User: The target is a SPOR domain-containing protein from an Acidobacteriota bacterium, possibly just one domain: MTISCFAATEAQIQSISEGVKRAGLYDRYKERVYGEHIMITVQTRTFNERETVKTILRQAGIAEYIYEEENAA
The starting binder is a nanobody: QVQLVESGGGSVQAGGSLRLSCAASGSSFVILRMGWYRQAPGKQRELVAAIYMFGDTKYADFVKGRFTISRDNAKNTVYLQMNSLKPEDTAVYYCKARIVLLSGSYRAHDYWGQGTQVTVSS

A model of the two together, with the target as the first chain:
Amino acid sequence: MTISCFAATEAQIQSISEGVKRAGLYDRYKERVYGEHIMITVQTRTFNERETVKTILRQAGIAEYIYEEENAA
Amino acid sequence: QVQLVESGGGSVQAGGSLRLSCAASGSSFVILRMGWYRQAPGKQRELVAAIYMFGDTKYADFVKGRFTISRDNAKNTVYLQMNSLKPEDTAVYYCKARIVLLSGSYRAHDYWGQGTQVTVSS
């Protein structure tokens, strides 16, 4: 499962990236720039990883995030 | 607003090849996933192939290496190269995409193309 969000500020980006590093998930962390929009994506493999990433995003003030299952049709 | 337009369908003899294209057009969007589905008369629509945001692919078992899905990110276009076509591949082929609109709440939506006919005669 991949969890994605759009960050509005550099402070949000820094908060998320540092949280992901501390959780040991930074090798699955990616940023993509779409004009003025910055998309952050984290690949997760377990329920605990998903809950950890959700907590990181919530603590950074992210209101909406997207789930994508890699094997969904 | 996003629109998906398929092209490249047609009639071929068994053993032939076709290349389908599906272009996404509109303003301010991100594609999370694109894929191809097919539907023969009297049958349910079934997955053929999908390509995910970071390049991972999935194929239905009946493809057996005959079809290849690929993507051109600069054109927001996905392709289905169909080789070694069989009469049982005859169907309408639909493009599907899961897309985030950047103009609002960053919600993901599913979009379908109009379909393109593929006919394989023996």
Where do they meet?

Reply: Mostly on the target's strands. Binder CDR3 covers target F6, H37 and I66, while CDR2 lies against target K30, R32, M39 and T41 and reaches loop residues E70 and N71. Binder R33 and R98 form salt bridges with target E68. Numbering is sequential along each chain, not by an antibody scheme. All structures and binding outcomes here are computed, not measured.

User: Call the best design so far the parent. Does M53→D give better predicted affinity than the starting parent has?

Reply: Yes, predicted affinity is better. In CDR2, methionine rests against target M39. Aspartate instead forms salt bridges with target K30 and R32, plus a backbone hydrogen bond to K30, so matching this positive patch probably explains the gain. Nearby, binder F54 trades target R32 for T2 and R28, and binder D56 hydrogen-bonds to target Q43. The change is kept.

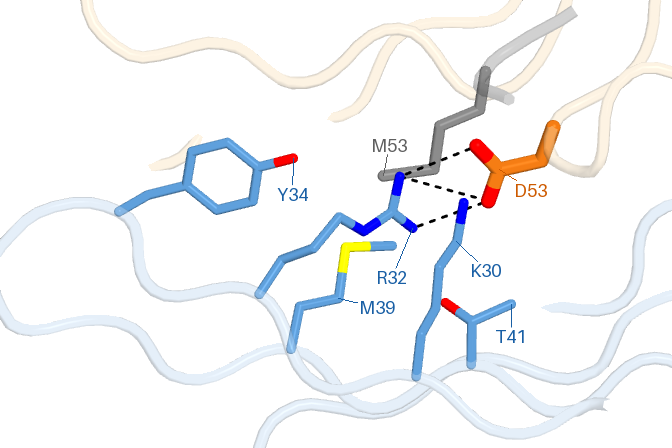
M53→D near target K30, R32 and M39, with the old side chain gray, the new one orange and target residues blue. Here and below, any dashes link polar atoms that lie close in one sampled model; the text goes by what most predictions agree on, which may be fewer bonds.

User: With R33→S, S105→G and A108→L, is the modelled complex more or less stable?

Reply: More stable, in the model. CDR1 position 33 swaps its salt bridge with target E68 for a hydrogen bond. In CDR3, A108 only grazes target I66 and E68, whereas leucine settles against I66, a natural hydrophobic partner. Position 105 makes no lasting contact either way. The credit cannot be divided, and all three carry forward.

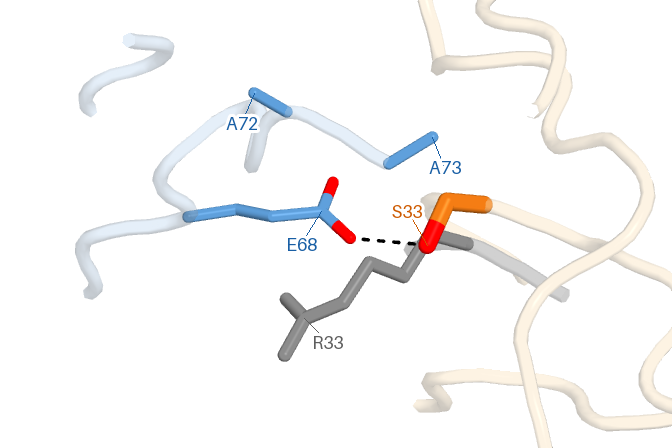
R33→S with target E68, A72 and A73.

User: Do S28→N and F29→Y count as maturing the predicted affinity?

Reply: Yes, they are predicted to mature it. Neither CDR1 position touches the target steadily, before or after. Binder K96 gains a hydrogen bond to the backbone of target A73, but the contacts don't show why. This candidate becomes the parent.

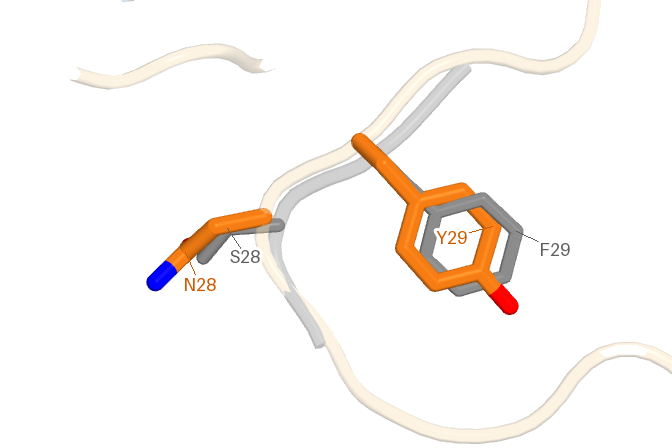
S28→N and F29→Y, with no target residue close enough to draw.

User: Do Y106→W and H109→G bring stronger computed binding?

Reply: No, computed binding weakens greatly. In CDR3, Y106 lies against target F6 and H37 and hydrogen-bonds to H37. Tryptophan, lacking the hydroxyl, keeps F6 but leaves H37 for I66, which binder V100 no longer touches. Position 109 has no steady contact, though glycine might loosen the loop. The parent stays.

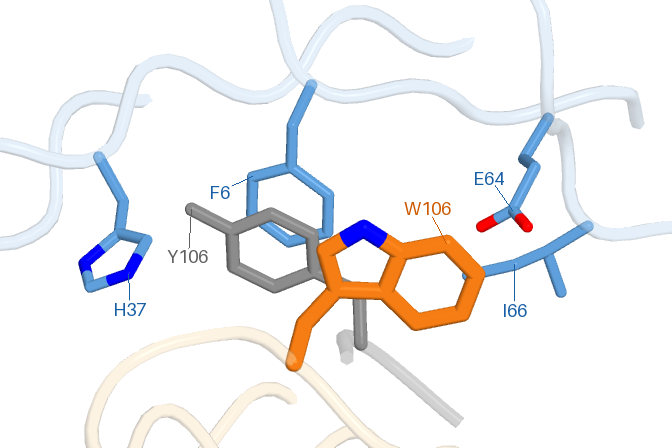
Y106→W with target F6, H37 and I66.

User: Does pairing R98→G with Y106→W reduce the predicted hold?

Reply: Yes, the predicted hold is much reduced. CDR3's R98 lies along target E68 and A73, while glycine hardly reaches E68. Tryptophan stays against target F6 and H37 but without the hydrogen bond. Either loss could matter, and neither change is kept.

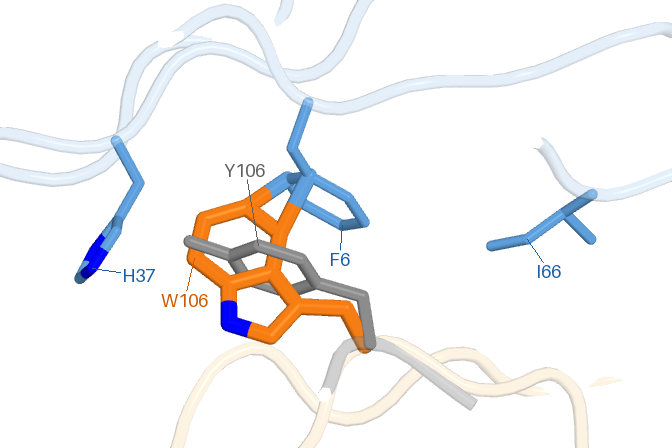
Y106→W beside target F6, H37 and I66.

User: Is Y106→W alone likely to harm binding?

Reply: Yes, it is predicted to be harmful and is dropped. The larger ring contacts target C5, F6 and I66 but gives up H37, suggesting that extra surface cannot replace tyrosine's hydrogen bond. The decline is smaller than in either pairing, so H109→G and R98→G probably add damage of their own.

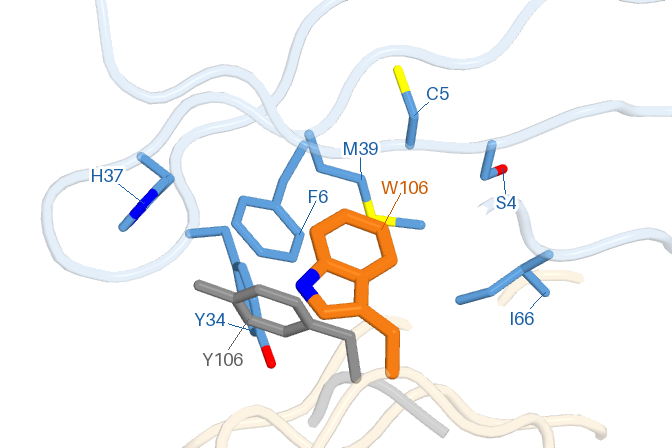
Y106→W among target C5, F6, H37 and I66.

User: Does R98→H improve on the parent's predicted affinity?

Reply: No, predicted affinity is far poorer. The shorter, mostly neutral histidine leaves target E68 and A73 and hydrogen-bonds to E69. Binder L32 and S33 lose E68 too. Arginine's reach and charge seem to organize this acidic region, and it stays.

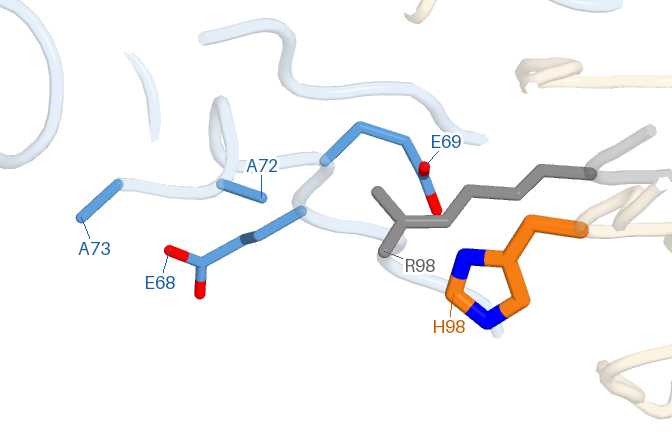
R98→H with target E68, E69 and A73.

User: What do L101→I and Y106→W do to the complex's modelled stability?

Reply: The modelled complex is less stable. CDR3 position 101 makes no steady contact as either residue. Tryptophan touches target F6, E64 and I66, again abandoning H37. Despite a new salt bridge between binder D56 and target R45, the outcome resembles Y106→W alone, so the parent stands.

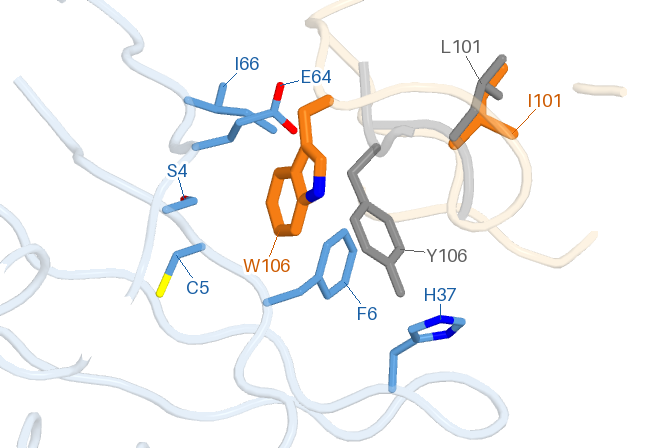
L101→I and Y106→W, with target F6, H37, E64 and I66.

User: Are Y52→E and D56→G predicted to be affinity-maturing?

Reply: No, they sharply erode predicted affinity. In CDR2, Y52 lies against target E70 and hydrogen-bonds to its backbone. Glutamate touches N71 instead, possibly repelled by the acidic loop. Glycine removes D56's unfavorable closeness to target E70, but also its hydrogen bond to Q43. The binder shifts, and the pair is discarded.

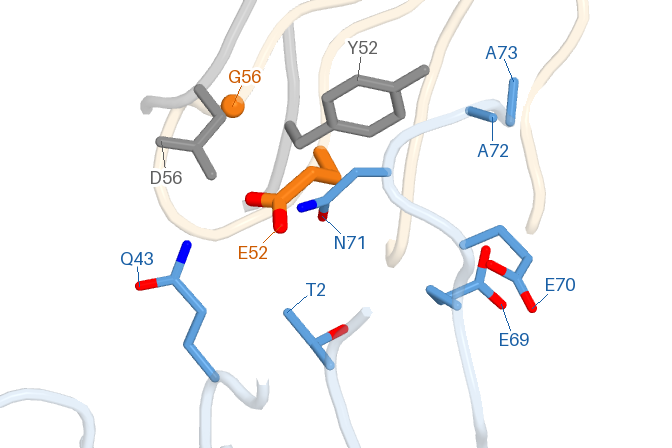
Y52→E and D56→G with target Q43, E70 and N71.

User: Does F54→Y strengthen computed binding?

Reply: No, computed binding is much weaker. This CDR2 phenylalanine nestles among target T2, R28, Y29, K30, T41, V42 and Q43. Tyrosine loses R28, Y29 and V42, and the whole binder shifts. The site apparently accommodates a plain ring but not an added hydroxyl, so F54 remains.

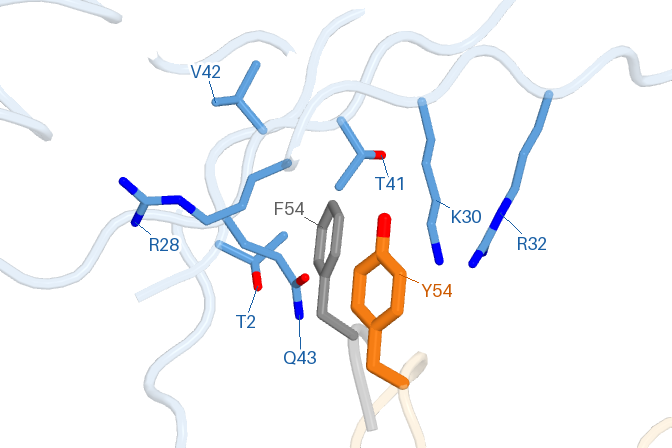
F54→Y among target T2, R28, K30, T41, V42 and Q43.

User: Do V30→W and L102→Y loosen the predicted hold?

Reply: Yes, the predicted hold is far weaker. In the parent, CDR1's V30 touches target Y34 and M39, and CDR3's L102 touches target F6, Y34 and H37. Two bulkier residues might crowd Y34, but the model cannot place this candidate reliably, so there are no new contacts to interpret. It is set aside.

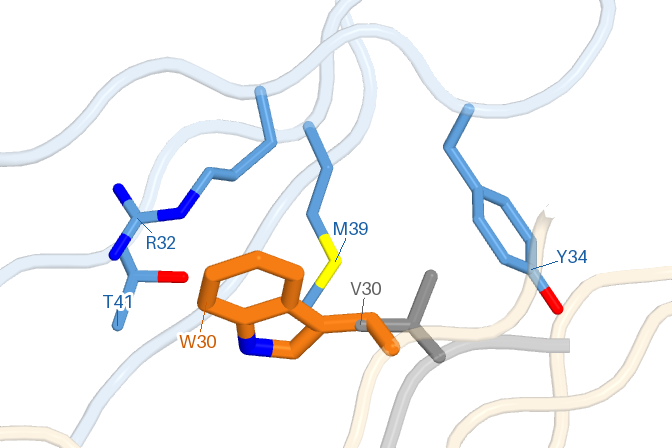
V30→W with target R32, Y34 and M39.

User: Are Y52→D and F54→N likely to be harmful?

Reply: Yes, very harmful by prediction, and neither is kept. Aspartate loses tyrosine's grip on target E70 and merely brushes T2 and N71. Asparagine offers a hydrogen bond to target K30 in place of phenylalanine's broad packing. The binder shifts, plausibly because small polar groups cannot cover what the rings do.

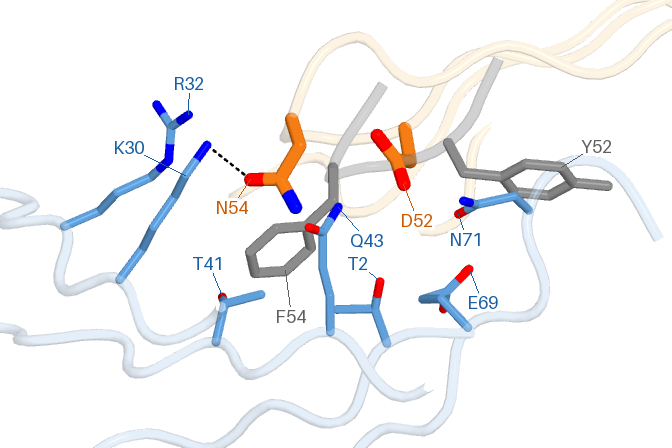
Y52→D and F54→N with target T2, K30 and N71.

User: Is predicted affinity better with L32→N and L102→F?

Reply: No, it is predicted to be far poorer. CDR1's L32 rests on target E68, which asparagine scarcely touches, and binder S33 loses its bond there. Phenylalanine keeps target F6, Y34 and H37 and adds a backbone hydrogen bond to Y34, but binder Y106 loses its bond to target H37. Either change could be responsible, and both are dropped.

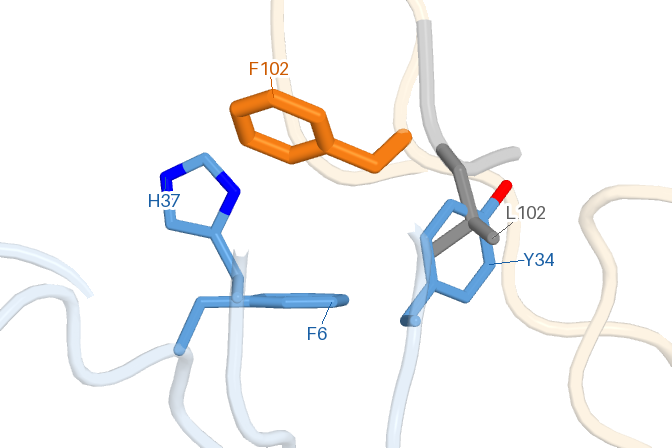
L102→F with target F6, Y34 and H37.

User: Does S33→K make the modelled complex more or less stable?

Reply: Much less stable, in the model, even though lysine turns serine's hydrogen bond with target E68 into a salt bridge. Binder K96 loses its bond to target A73. Since the candidate that removes R33 is favored, a long positive side chain may fit poorly here. Serine stays.

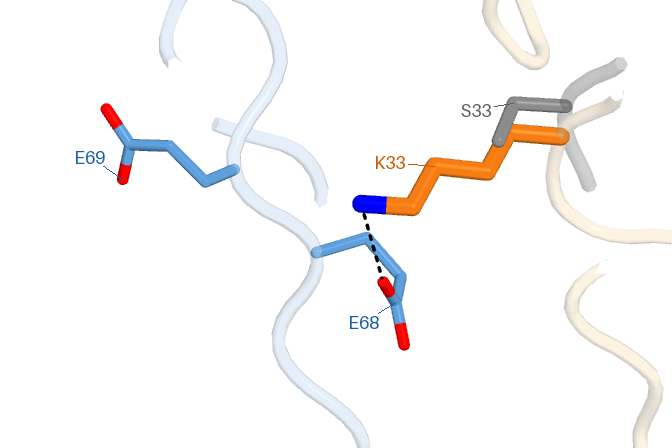
S33→K with target E68 and E69.

User: Do L32→Y and V100→W mature the predicted affinity?

Reply: No, predicted affinity erodes badly. Tyrosine keeps target E68 and adds a hydrogen bond to the E69 backbone. In CDR3, V100 sits against target F6 and I66, whereas tryptophan moves to Y34 and M39. The binder shifts, perhaps from the added bulk, and its S33, Y37 and Y52 lose hydrogen bonds. The parent is unchanged.

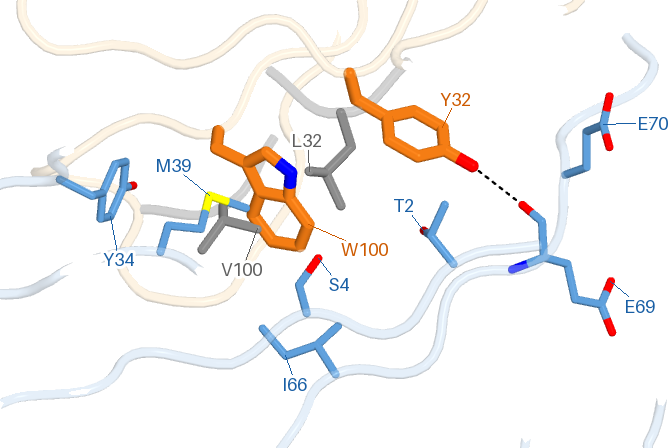
L32→Y and V100→W with target Y34, M39, I66 and E69.

User: Does L102→V give stronger computed binding?

Reply: No, computed binding weakens, so leucine stays. Valine keeps target F6 and Y34 and gains a backbone hydrogen bond to Y34, but no longer reaches H37. Binder Y106 also loses target H37. Its bond there breaks in the L102→F candidate too, suggesting that leucine's shape helps position the tyrosine.

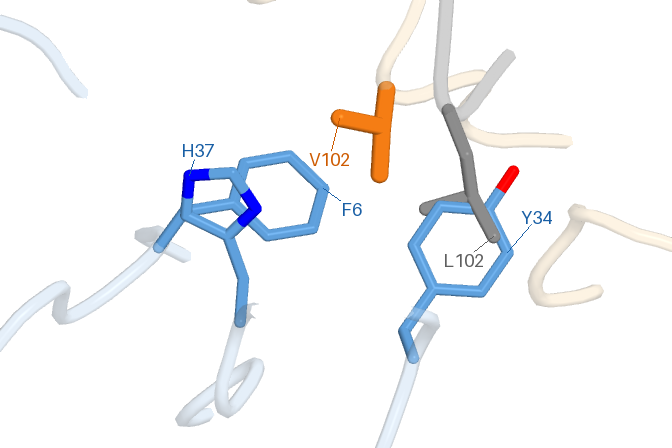
L102→V beside target F6, Y34 and H37.

User: Which design is best overall?

Reply: The one carrying S28→N, F29→Y, R33→S, M53→D, S105→G and A108→L. It is predicted to bind far better than the start, with moderate confidence in the modelled interface.
Its sequence is: QVQLVESGGGSVQAGGSLRLSCAASGSNYVILSMGWYRQAPGKQRELVAAIYDFGDTKYADFVKGRFTISRDNAKNTVYLQMNSLKPEDTAVYYCKARIVLLSGGYRLHDYWGQGTQVTVSS

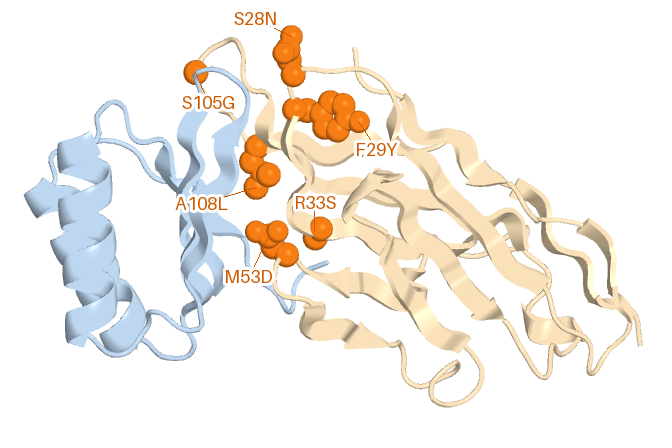
The final complex, with the target pale blue, the binder pale orange and side chains that differ from the start as orange spheres.

User: What does this target want from a binder?

Reply: In CDR2, the predictions favor an acidic D53 facing target K30 and R32, a plain F54 ring near target T41 and V42, and Y52 against target E70. In CDR3, they favor aliphatic V100, L102 and L108 over the patch formed by target F6, Y34, H37 and I66, with binder Y106 hydrogen-bonding to H37. Around target E68, they favor binder L32, a small polar S33 and a long R98. Support is most direct at binder positions 33, 53, 54, 98, 102 and 106, each changed alone.

The predictions disfavor tryptophan at 106, a hydroxyl at 54, lysine at 33 and shorter residues at 98 or 102. Acids at 52 and larger aromatics at 30, 32, 100 or 102 also fare badly, though only in combinations. A new salt bridge or hydrogen bond is not enough to improve predicted binding when neighboring contacts are lost.